Target: STAS/SEC14 domain-containing protein from Cytophagales, sequence: MTHYPKECLKDVKVYFEIEAAADNDWITVHWQGFQKIERSKAGMLKELEVIKATGRTKVLNYNTAIKGPYPVGIDKWIAEEWLPKAASLGLKHAATIVSSNIFASLSAEQTEMAFDGGITYKNFEDEGAAIRWLSSV
Starting nanobody, numbered sequentially along the chain shown: QVQLQESGGGLVQAGGSLRLSCAASGSVSGIQVGGWYRQAPGKQREFVAISYLFMTKYAGSVKGRFTISRDNAKNTVYLQMNSLEPEDTAVYYCNVVIDNKQYWGQGTQVTVSA

Computed backbone of the complex, before any changes:
Amino acid sequence: MTHYPKECLKDVKVYFEIEAAADNDWITVHWQGFQKIERSKAGMLKELEVIKATGRTKVLNYNTAIKGPYPVGIDKWIAEEWLPKAASLGLKHAATIVSSNIFASLSAEQTEMAFDGGITYKNFEDEGAAIRWLSSV
Amino acid sequence: QVQLQESGGGLVQAGGSLRLSCAASGSVSGIQVGGWYRQAPGKQREFVAISYLFMTKYAGSVKGRFTISRDNAKNTVYLQMNSLEPEDTAVYYCNVVIDNKQYWGQGTQVTVSA
């Protein structure tokens, strides 16, 4: 019923790609390259558009091609602006695939988090594990 | 090649504050993950705080007293430690991920006296 064709955001190179394919029930997102505050916000706002357009309640993020640091302040904007809006649109689960070294840094202390509005977020090193999790919820 | 320099430790009275810094130098594209661990004498190293994207997590024993932050322009991770207690006495180590590689600091001593 509700698919969304592949769409890319770019300035010089593609930094964000989004799709809601007909063969699954989540939104797939690929983040690439250096993520400046404006790029990160633009991609996440596009996620809200696609959530609204499709009514899908699940997101699968691929972060393995991100370079450099995340922008200072994006975490506050996500918590205060993006997450409440995503929850109001019906988002329930988000899985993120990260590089092995990022996952190793996180896995000792956190693999799953719950946020206000009922969104559950989970980091994965393994694509298969992420897909199994999203399929089970 | 990346090198980490930790600073800001020392002796402080209970109830006091310290700010630890972990500065990355060399071929640094930017810190992807910033974290702090500590090891008290005779104990295993334990998690203190970590920051990745929008996820910030603290050990239960320090939540509300410690704050992790970073300055991307300086490639530096900070740990603000308030309301320090004698049980916070430990060697504190920063752990960062830069260019998808992990790096550990050499440690800085924090001693909290009664």
């Amino acid at each position: 019923m509700t698919h969304y064709p592949k769409e890319c955001l770019k300035d010089v190179k593609v930094y964000f790609e989004i799709e809601a394919a007909a063969d699954n029930d989540w939104i797939t997102v690929h983040w690439q390259g250096f993520q400046k505050i404006e790029r990160s916000k633009a991609g996440m706002l596009k996620e809200l558009e696609v959530i609204k357009a499709t009514g899908r309640t699940k997101v699968l993020n691929y972060n393995t091609a991100i370079k450099g640091p995340y922008p200072v302040g994006i975490d506050k904007w996500i918590a205060e602006e993006w997450l409440p809006k995503a929850a109001s649109l019906g988002l329930k689960h988000a899985a993120t695939i990260v590089s092995s070294n990022i996952f190793a840094s996180l896995s000792a202390e956190q693999t799953e988090m719950a946020f206000d509005g009922g969104i559950t977020y989970k980091n994965f090193e393994d694509e298969g594990a992420a897909i199994r999790w999203l399929s089970s919820v | 090649q990346v090198q980490l320099q930790e600073s800001g430790g020392g002796l402080v009275q209970a109830g006091g504050s310290l700010r630890l810094s972990c500065a990355a130098s060399g071929s640094v594209s930017g810190i992807q993950v910033g974290g702090w661990y500590r090891q008290a004498p005779g104990k295993q190293r334990e998690f203190v705080a970590i920051s990745y994207l929008f996820m910030t997590k603290y050990a239960g024993s320090v939540k509300g007293r410690f704050t992790i932050s970073r300055d991307n322009a300086k490639n530096t991770v900070y740990l603000q430690m308030n309301s320090l207690e004698p049980e916070d006495t430990a060697v504190y180590y920063c752990n960062v991920v830069i260019d998808n590689k992990q790096y550990w600091g050499q440690g800085t001593q924090v001693t909290v006296s009664a």

Every structure and every binding outcome described here is computed from predicted models; nothing has been measured.

The first mutant carries S29A, G30S and I50R. In the starting design, which is the first current lead, S29 and G30 of CDR1 lie lightly against the target's P69, with S29 also near F34 and G68, while I50 in CDR2 packs against S105 and L106. The mutant is expected to be a weaker binder, and the current lead stays. The model gives no reliable placement for the new side chains, so their contacts cannot be read. One possible reason is that arginine puts a charge where an apolar side chain had sat, but the three substitutions are not separated.

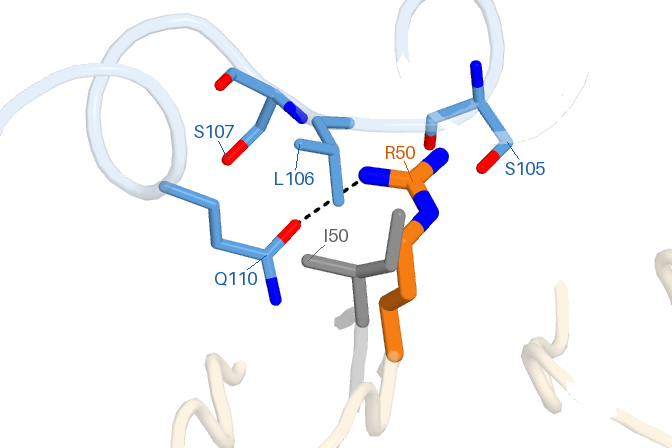
Close-up of I50R, with the old side chain in gray, the new one in orange and the target's S105, L106, S107 and Q110 in blue. Here and below, any dashes link polar atoms that lie close in one sampled model; some don't hold up in repeat predictions, and the text doesn't count them.

V33A and K101Q are made together on the current lead. V33, in CDR1, packs against the target's I102, and K101, in CDR3, makes slight contact with N101. This mutant ranks much worse and is dropped. Its interface is not predicted with confidence, so no new contacts can be described. Alanine offers less apolar surface than valine to I102, which may contribute, though the share of K101Q is unknown.

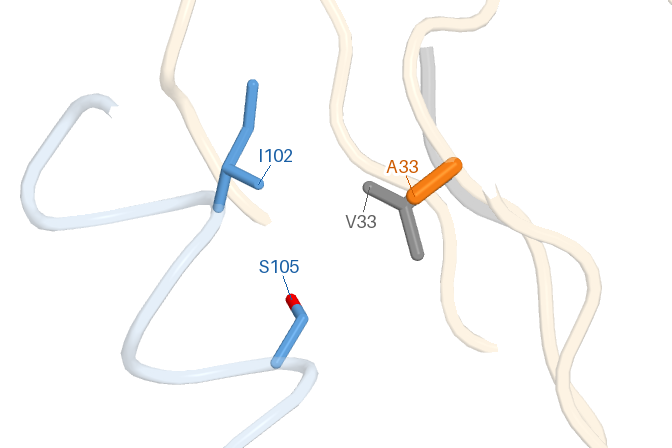
Close-up of V33A, with the variant laid onto the earlier design's pose and the target's I102 and S105 drawn.

Another mutant combines Q32K, V33W and Y52H. Q32 and V33 both pack against the target's I102. Y52, in CDR2, hydrogen-bonds to Y70 and packs against Y70, V98, I102 and L106. Together the substitutions are predicted to impair binding severely, and the current lead is unchanged. The pose is too uncertain to show what the new residues touch. Histidine is smaller and more polar than tyrosine, which may suit this largely apolar patch less well, but the result belongs to all three changes.

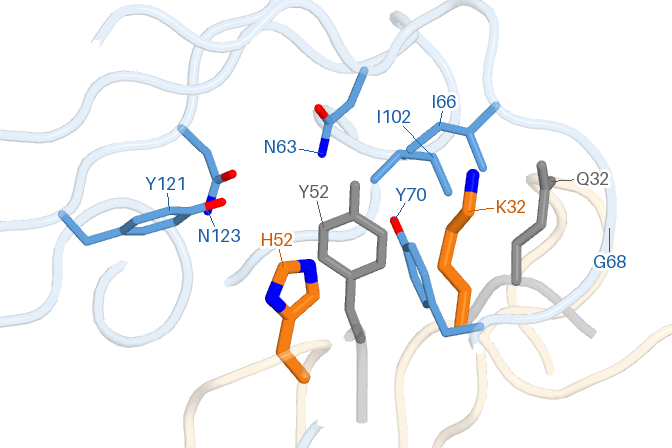
Close-up of Y52H and Q32K, with the target's N63, I66, G68, Y70, I102, Y121 and N123 drawn.

L53I is tested alone. L53, in CDR2, packs against the target's Y70. The substitution is predicted to be harmless, ranking about level with the current lead, which is kept. I53 still packs against Y70, while the neighboring M55 picks up Q110 and K57 picks up M113. Leucine and isoleucine are similar in size and equally apolar, which probably explains the small effect.

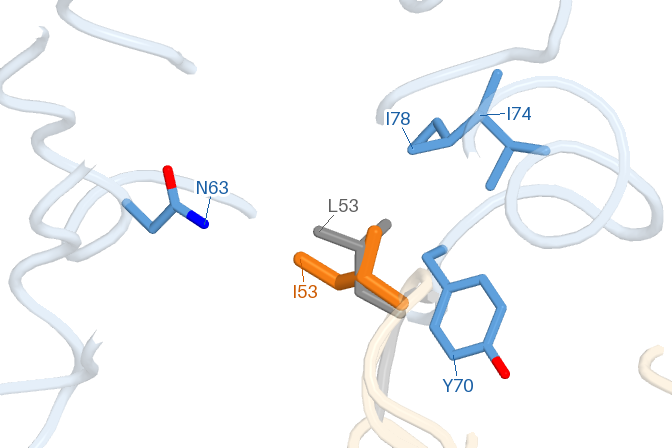
Close-up of L53I, with the target's N63, Y70, I74 and I78 drawn.

The mutant with G30S, I31A and Y52E changes two CDR1 residues that only brush the target's P69, along with Y52 and its contacts to Y70, V98, I102 and L106. It is predicted to bind much more weakly, so the current lead carries on. No trustworthy pose is available for the new residues. Glutamate brings a negative charge and no aromatic ring to a position surrounded mostly by apolar groups, a plausible cause that this combination cannot confirm.

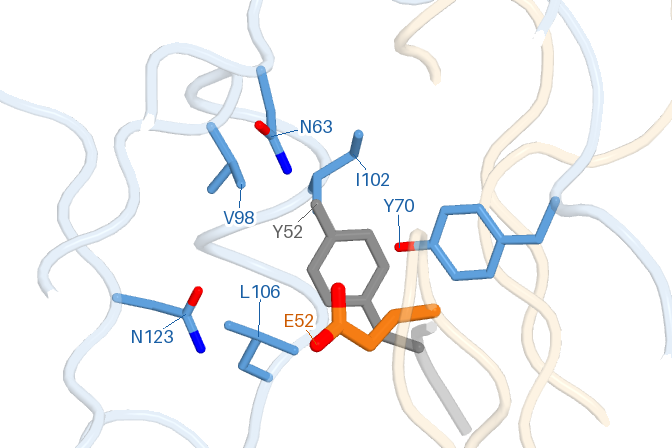
Close-up of Y52E, with the target's N63, Y70, V98, I102, L106 and N123 drawn.

G30R, V33W and Y52H come next as a set. G30 sits lightly against the target's P69, V33 packs against I102, and Y52 holds its hydrogen bond to Y70 and its packing around it. The set is expected to be a much weaker binder and is not carried forward. Again the contacts of the new side chains are unresolved. Arginine and tryptophan are both far bulkier than the residues they replace, so crowding is a reasonable suspicion, with Y52H as a further possible contributor.

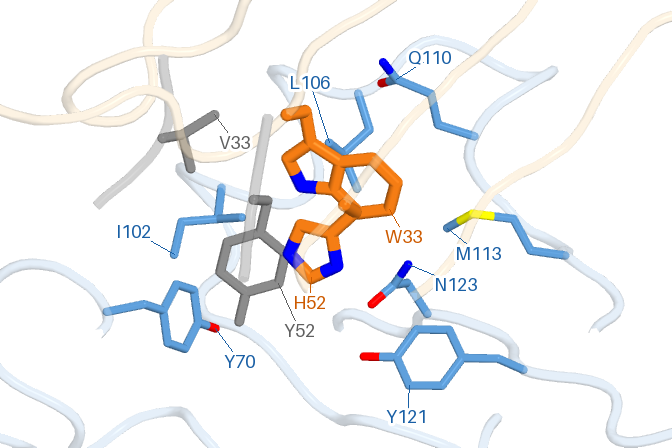
Close-up of Y52H and V33W, with the target's Y70, I102, L106, Q110, M113, Y121 and N123 drawn.

I31L is a single substitution at a CDR1 residue that makes only slight contact with the target's P69. It ranks about the same as the current lead, which stays in place. L31 grazes P69 and Y70. Elsewhere, K57 gains a hydrogen bond to the backbone of E112, and N95 and Q102 each gain one to S105, while N72 loses its packing on P69. Swapping one apolar side chain for another of like size at a lightly used position would be expected to matter little.

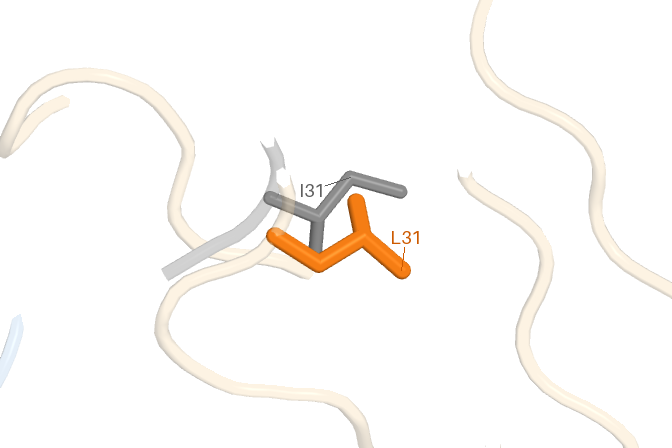
Close-up of I31L, where no target residue is close enough to be drawn.

Y52H is paired with F54W. Y52 hydrogen-bonds to the target's Y70 and packs against Y70, V98, I102 and L106; F54, also in CDR2, packs against D75, I78, F115 and Y121. The pair is predicted to be very harmful, and the current lead remains. The new contacts cannot be read with confidence. Tryptophan is larger than phenylalanine and may not fit the same space, but its effect is not isolated from that of histidine.

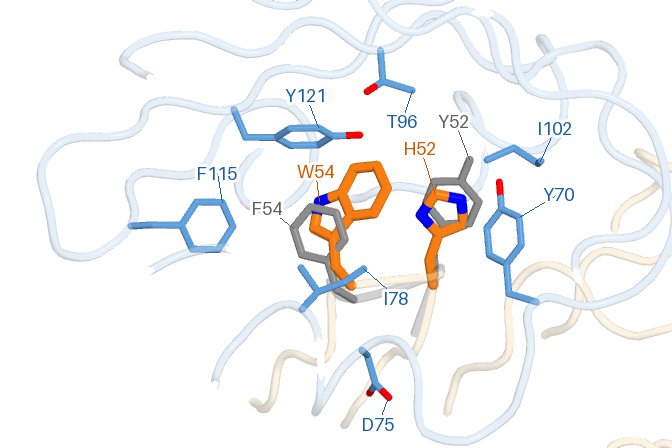
Close-up of Y52H and F54W, with the target's Y70, D75, I78, T96, I102, F115 and Y121 drawn.

S29V, I50V and L53F are introduced together. S29 lies lightly against the target's F34, G68 and P69, I50 packs against S105 and L106, and L53 packs against Y70. This mutant is predicted to bind more tightly and becomes the current lead. V29 keeps the same light contacts, and V50 touches S105, S107 and Q110 only slightly. F53 now packs against I74 and I78 as well as Y70. M55 gains a backbone hydrogen bond to Q110, and K57 packs against E109. The larger aromatic ring at 53 is a likely contributor, though the credit is shared among three changes.

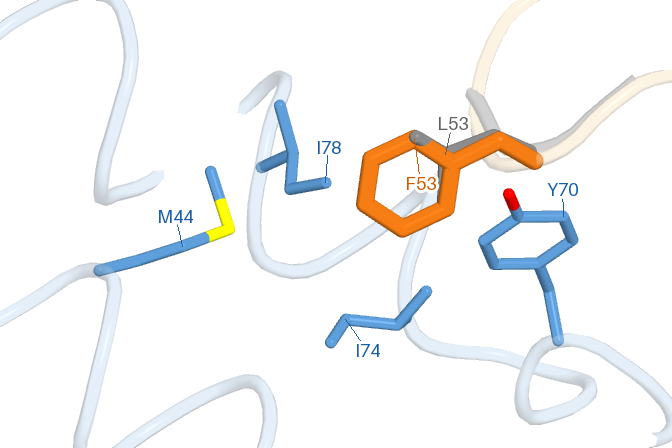
Close-up of L53F, with the target's M44, Y70, I74 and I78 drawn.

On this new lead, I31F and V50R are combined. I31 grazes the target's P69 and Y70, and V50 makes light contact with S105, S107 and Q110. The mutant ranks worse and is set aside. F31 touches the same two residues as before. R50 gains hydrogen bonds to Q110 and to the backbone of S105, and packs against S105, L106 and Q110; meanwhile Y52 loses V98, and M55 loses its backbone hydrogen bond to Q110. The added contacts of R50 do not explain the poorer ranking.

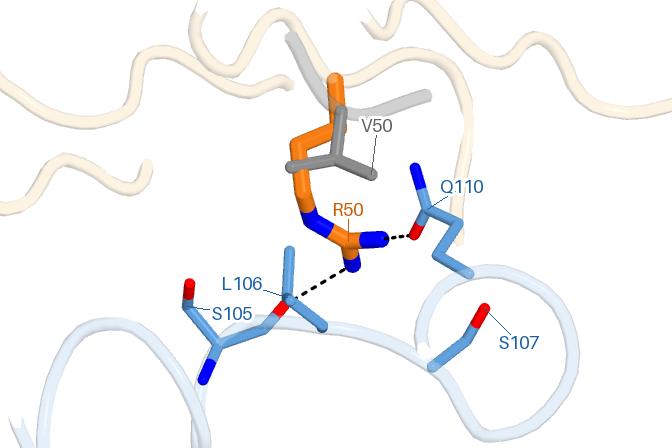
Close-up of V50R, with the target's S105, L106, S107 and Q110 drawn.

G30N stands alone, at a CDR1 glycine that lies lightly against the target's G68 and P69. It is predicted to impair binding greatly, and the current lead is retained. The model does not settle on a dependable pose. Glycine has no side chain, so even a modest polar one adds bulk here, and that may be what the site does not accommodate.

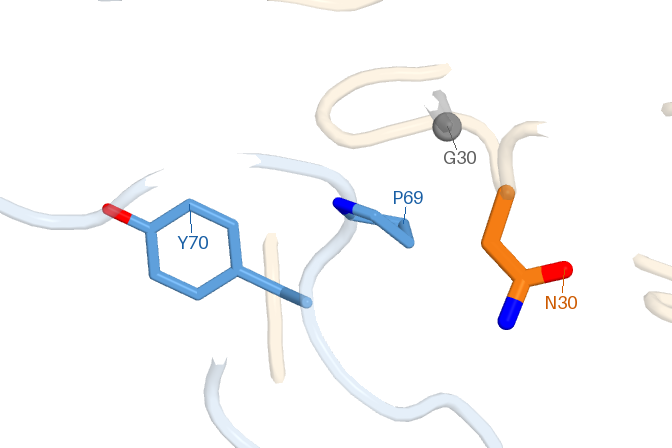
Close-up of G30N, with the target's P69 and Y70 drawn.

V29Y and F54L are made together. V29 touches the target's F34, G68 and P69 lightly, while F54 packs against D75, I78, F115 and Y121. The mutant is expected to be a weaker binder, so it is not kept. Y29 packs more firmly against F34, but L54 retains only D75 and I78. Y52 loses its hydrogen bond to Y70, F53 loses I74, and M55 loses its backbone hydrogen bond to Q110. In return, M55 packs against L106, and N95 and Q102 hydrogen-bond to S105. Leucine has no aromatic ring, which may account for the lost contacts with F115 and Y121.

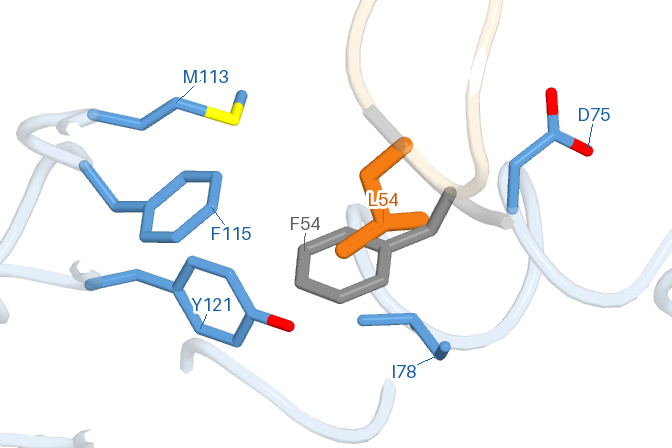
Close-up of F54L, with the target's D75, I78, M113, F115 and Y121 drawn.

Q102R is a lone substitution in CDR3, where Q102 sits lightly against the target's N101 and S105. It is predicted to improve binding and is carried forward as the current lead. R102 forms a hydrogen bond to the backbone of A104 and packs against S105. Arginine is longer and has more hydrogen-bonding capacity than glutamine, which fits the firmer contact.

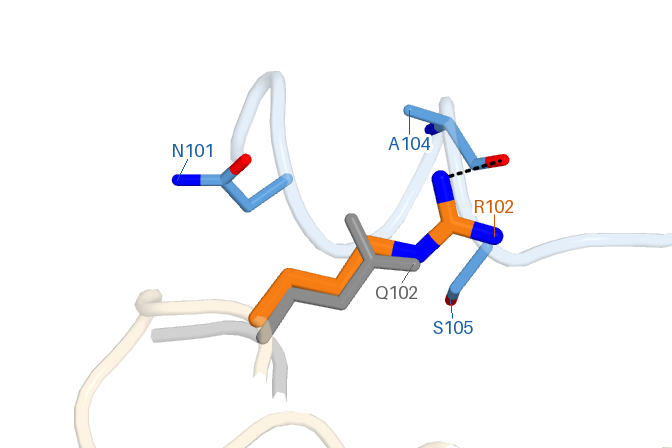
Close-up of Q102R, with the target's N101, A104 and S105 drawn.

I31L, F54Y and N100P form one mutant. I31 grazes the target's P69 and Y70; F54 packs against D75, I78, F115 and Y121; and N100, in CDR3, hydrogen-bonds to S99, packs against it, and makes a backbone hydrogen bond to N101. The mutant ranks far worse, and the current lead holds. L31 lightly touches G68 and P69, Y54 keeps only D75, and P100 keeps only the backbone hydrogen bond to N101. F47 loses S107, and V50 loses both its packing and its backbone hydrogen bond to Q110. New contacts from V97 and R102 to N101, and from the binder's D99 to S99, do not offset this in the ranking. Proline's side chain cannot hydrogen-bond as asparagine's can, one likely factor among several.

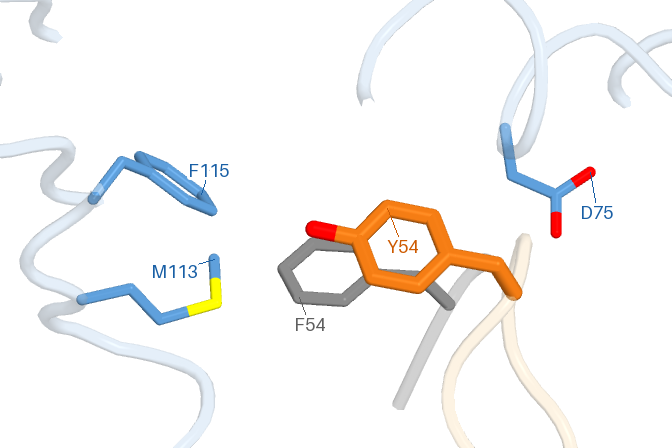
Close-up of F54Y, with the old binder laid onto the new pose and the target's D75, M113 and F115 drawn.

S51Y and K57D both alter CDR2. S51 has no steady contact with the target, and K57 packs against E109, Q110 and M113. The double mutant is expected to be a stronger binder and becomes the current lead. Y51 reaches Q110 only lightly. D57 hydrogen-bonds to S107 and packs against S107, E109 and Q110, R70 gains a hydrogen bond to the backbone of P71, and V50 loses its packing on Q110. Placing aspartate near the target's E109 is not an obvious gain in charge, so the new polar contact with S107 is the likelier help, with the part played by Y51 unresolved.

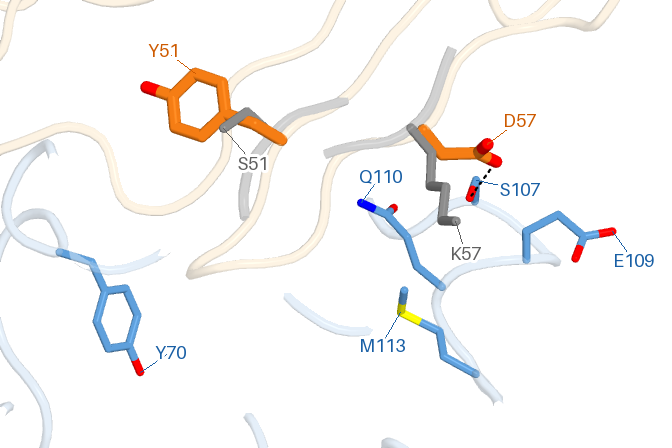
Close-up of K57D and S51Y, with the target's Y70, S107, E109, Q110 and M113 drawn.

F53Y and M55T are added to that lead. F53 packs against the target's Y70, I74 and I78; M55 packs against M113 and Y121 and makes a backbone hydrogen bond to Q110. Together they are predicted to be helpful, and the mutant is now the current lead. Y53 keeps all three packing partners. T55 keeps the backbone hydrogen bond, adds another to Q110, and still packs against M113, though no longer against Y121. V29 now packs against F34, while V50 loses its backbone hydrogen bond to Q110 and R102 loses the one to the backbone of A104. Threonine's hydroxyl suits polar Q110 better than methionine's side chain does, but the two changes are not separated.

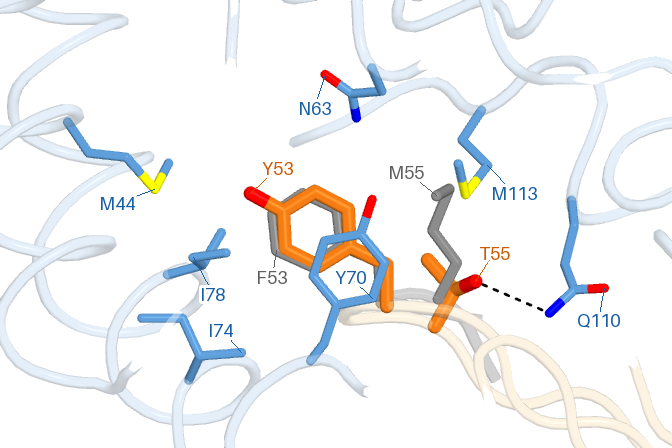
Close-up of F53Y and M55T, with the target's M44, N63, Y70, I74, I78, Q110 and M113 drawn.

N100R is made alone. N100 hydrogen-bonds to the target's S99, packs against it, and makes a backbone hydrogen bond to N101. The substitution is predicted to be very harmful and is rejected. No confident arrangement of the new side chain emerges. Arginine is larger than asparagine and positively charged, so it may not fit where the compact amide did.

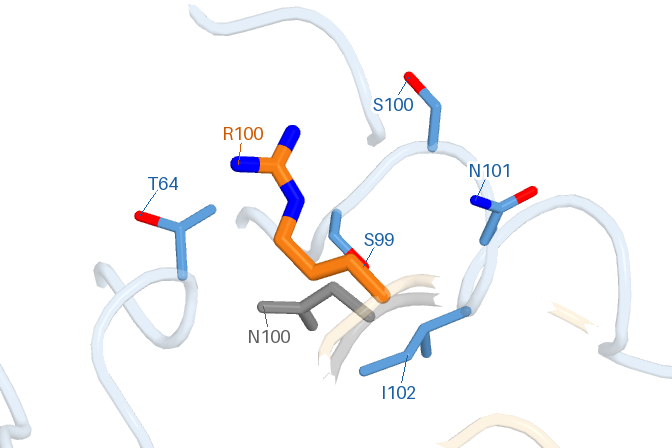
Close-up of N100R, with the variant laid onto the earlier design's pose and the target's T64, S99, S100, N101 and I102 drawn.

The best design overall is therefore the mutant that added F53Y and M55T. It differs from the starting nanobody by S29V, I50V, S51Y, L53Y, M55T, K57D and Q102R, and is predicted to bind far more tightly.

Final design: QVQLQESGGGLVQAGGSLRLSCAASGSVVGIQVGGWYRQAPGKQREFVAVYYYFTTDYAGSVKGRFTISRDNAKNTVYLQMNSLEPEDTAVYYCNVVIDNKRYWGQGTQVTVSA

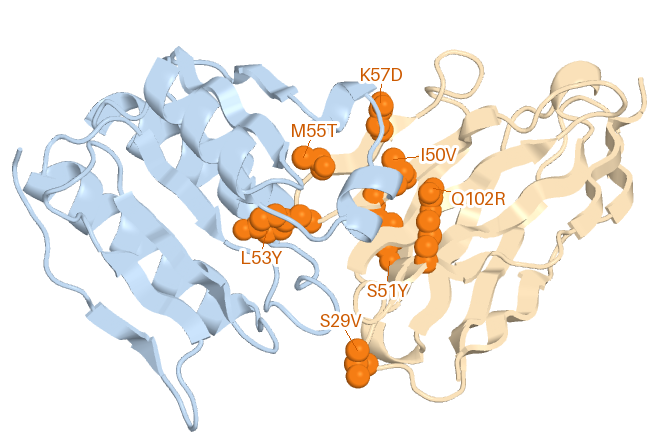
The whole final complex, with the target in pale blue, the binder in pale orange, and the side chains that differ from the start shown as orange spheres.

For this target, the predictions favor an aromatic CDR2 set in an apolar site. Tyrosine at 52 serves Y70, V98, I102 and L106; histidine and glutamate there appear only in much weaker combinations. Phenylalanine at 54 covers D75, I78, F115 and Y121, and tryptophan, leucine and tyrosine all come with losses, though never alone. At 53, leucine and isoleucine are equivalent, while phenylalanine and then tyrosine, packing on Y70, I74 and I78, arrive in improved combinations.

Around Q110 and S107, small polar side chains are favored: threonine at 55 and aspartate at 57, each supported only as part of a pair. Arginine at 102, beside S105, has the clearest support, since it was tested alone. Asparagine at 100 is best kept for S99 and N101, as arginine alone is strongly unfavorable and proline fares badly in combination.

In CDR1, the predictions favor keeping glycine at 30, where asparagine alone is very costly, and a mid-sized apolar valine at 33 against I102, where alanine and tryptophan both appear in much weaker mutants. Position 31 tolerates leucine. Arginine at 50 is best avoided: both combinations containing it rank worse, even when it gains contacts, a reminder that more contacts need not mean a better predicted binder.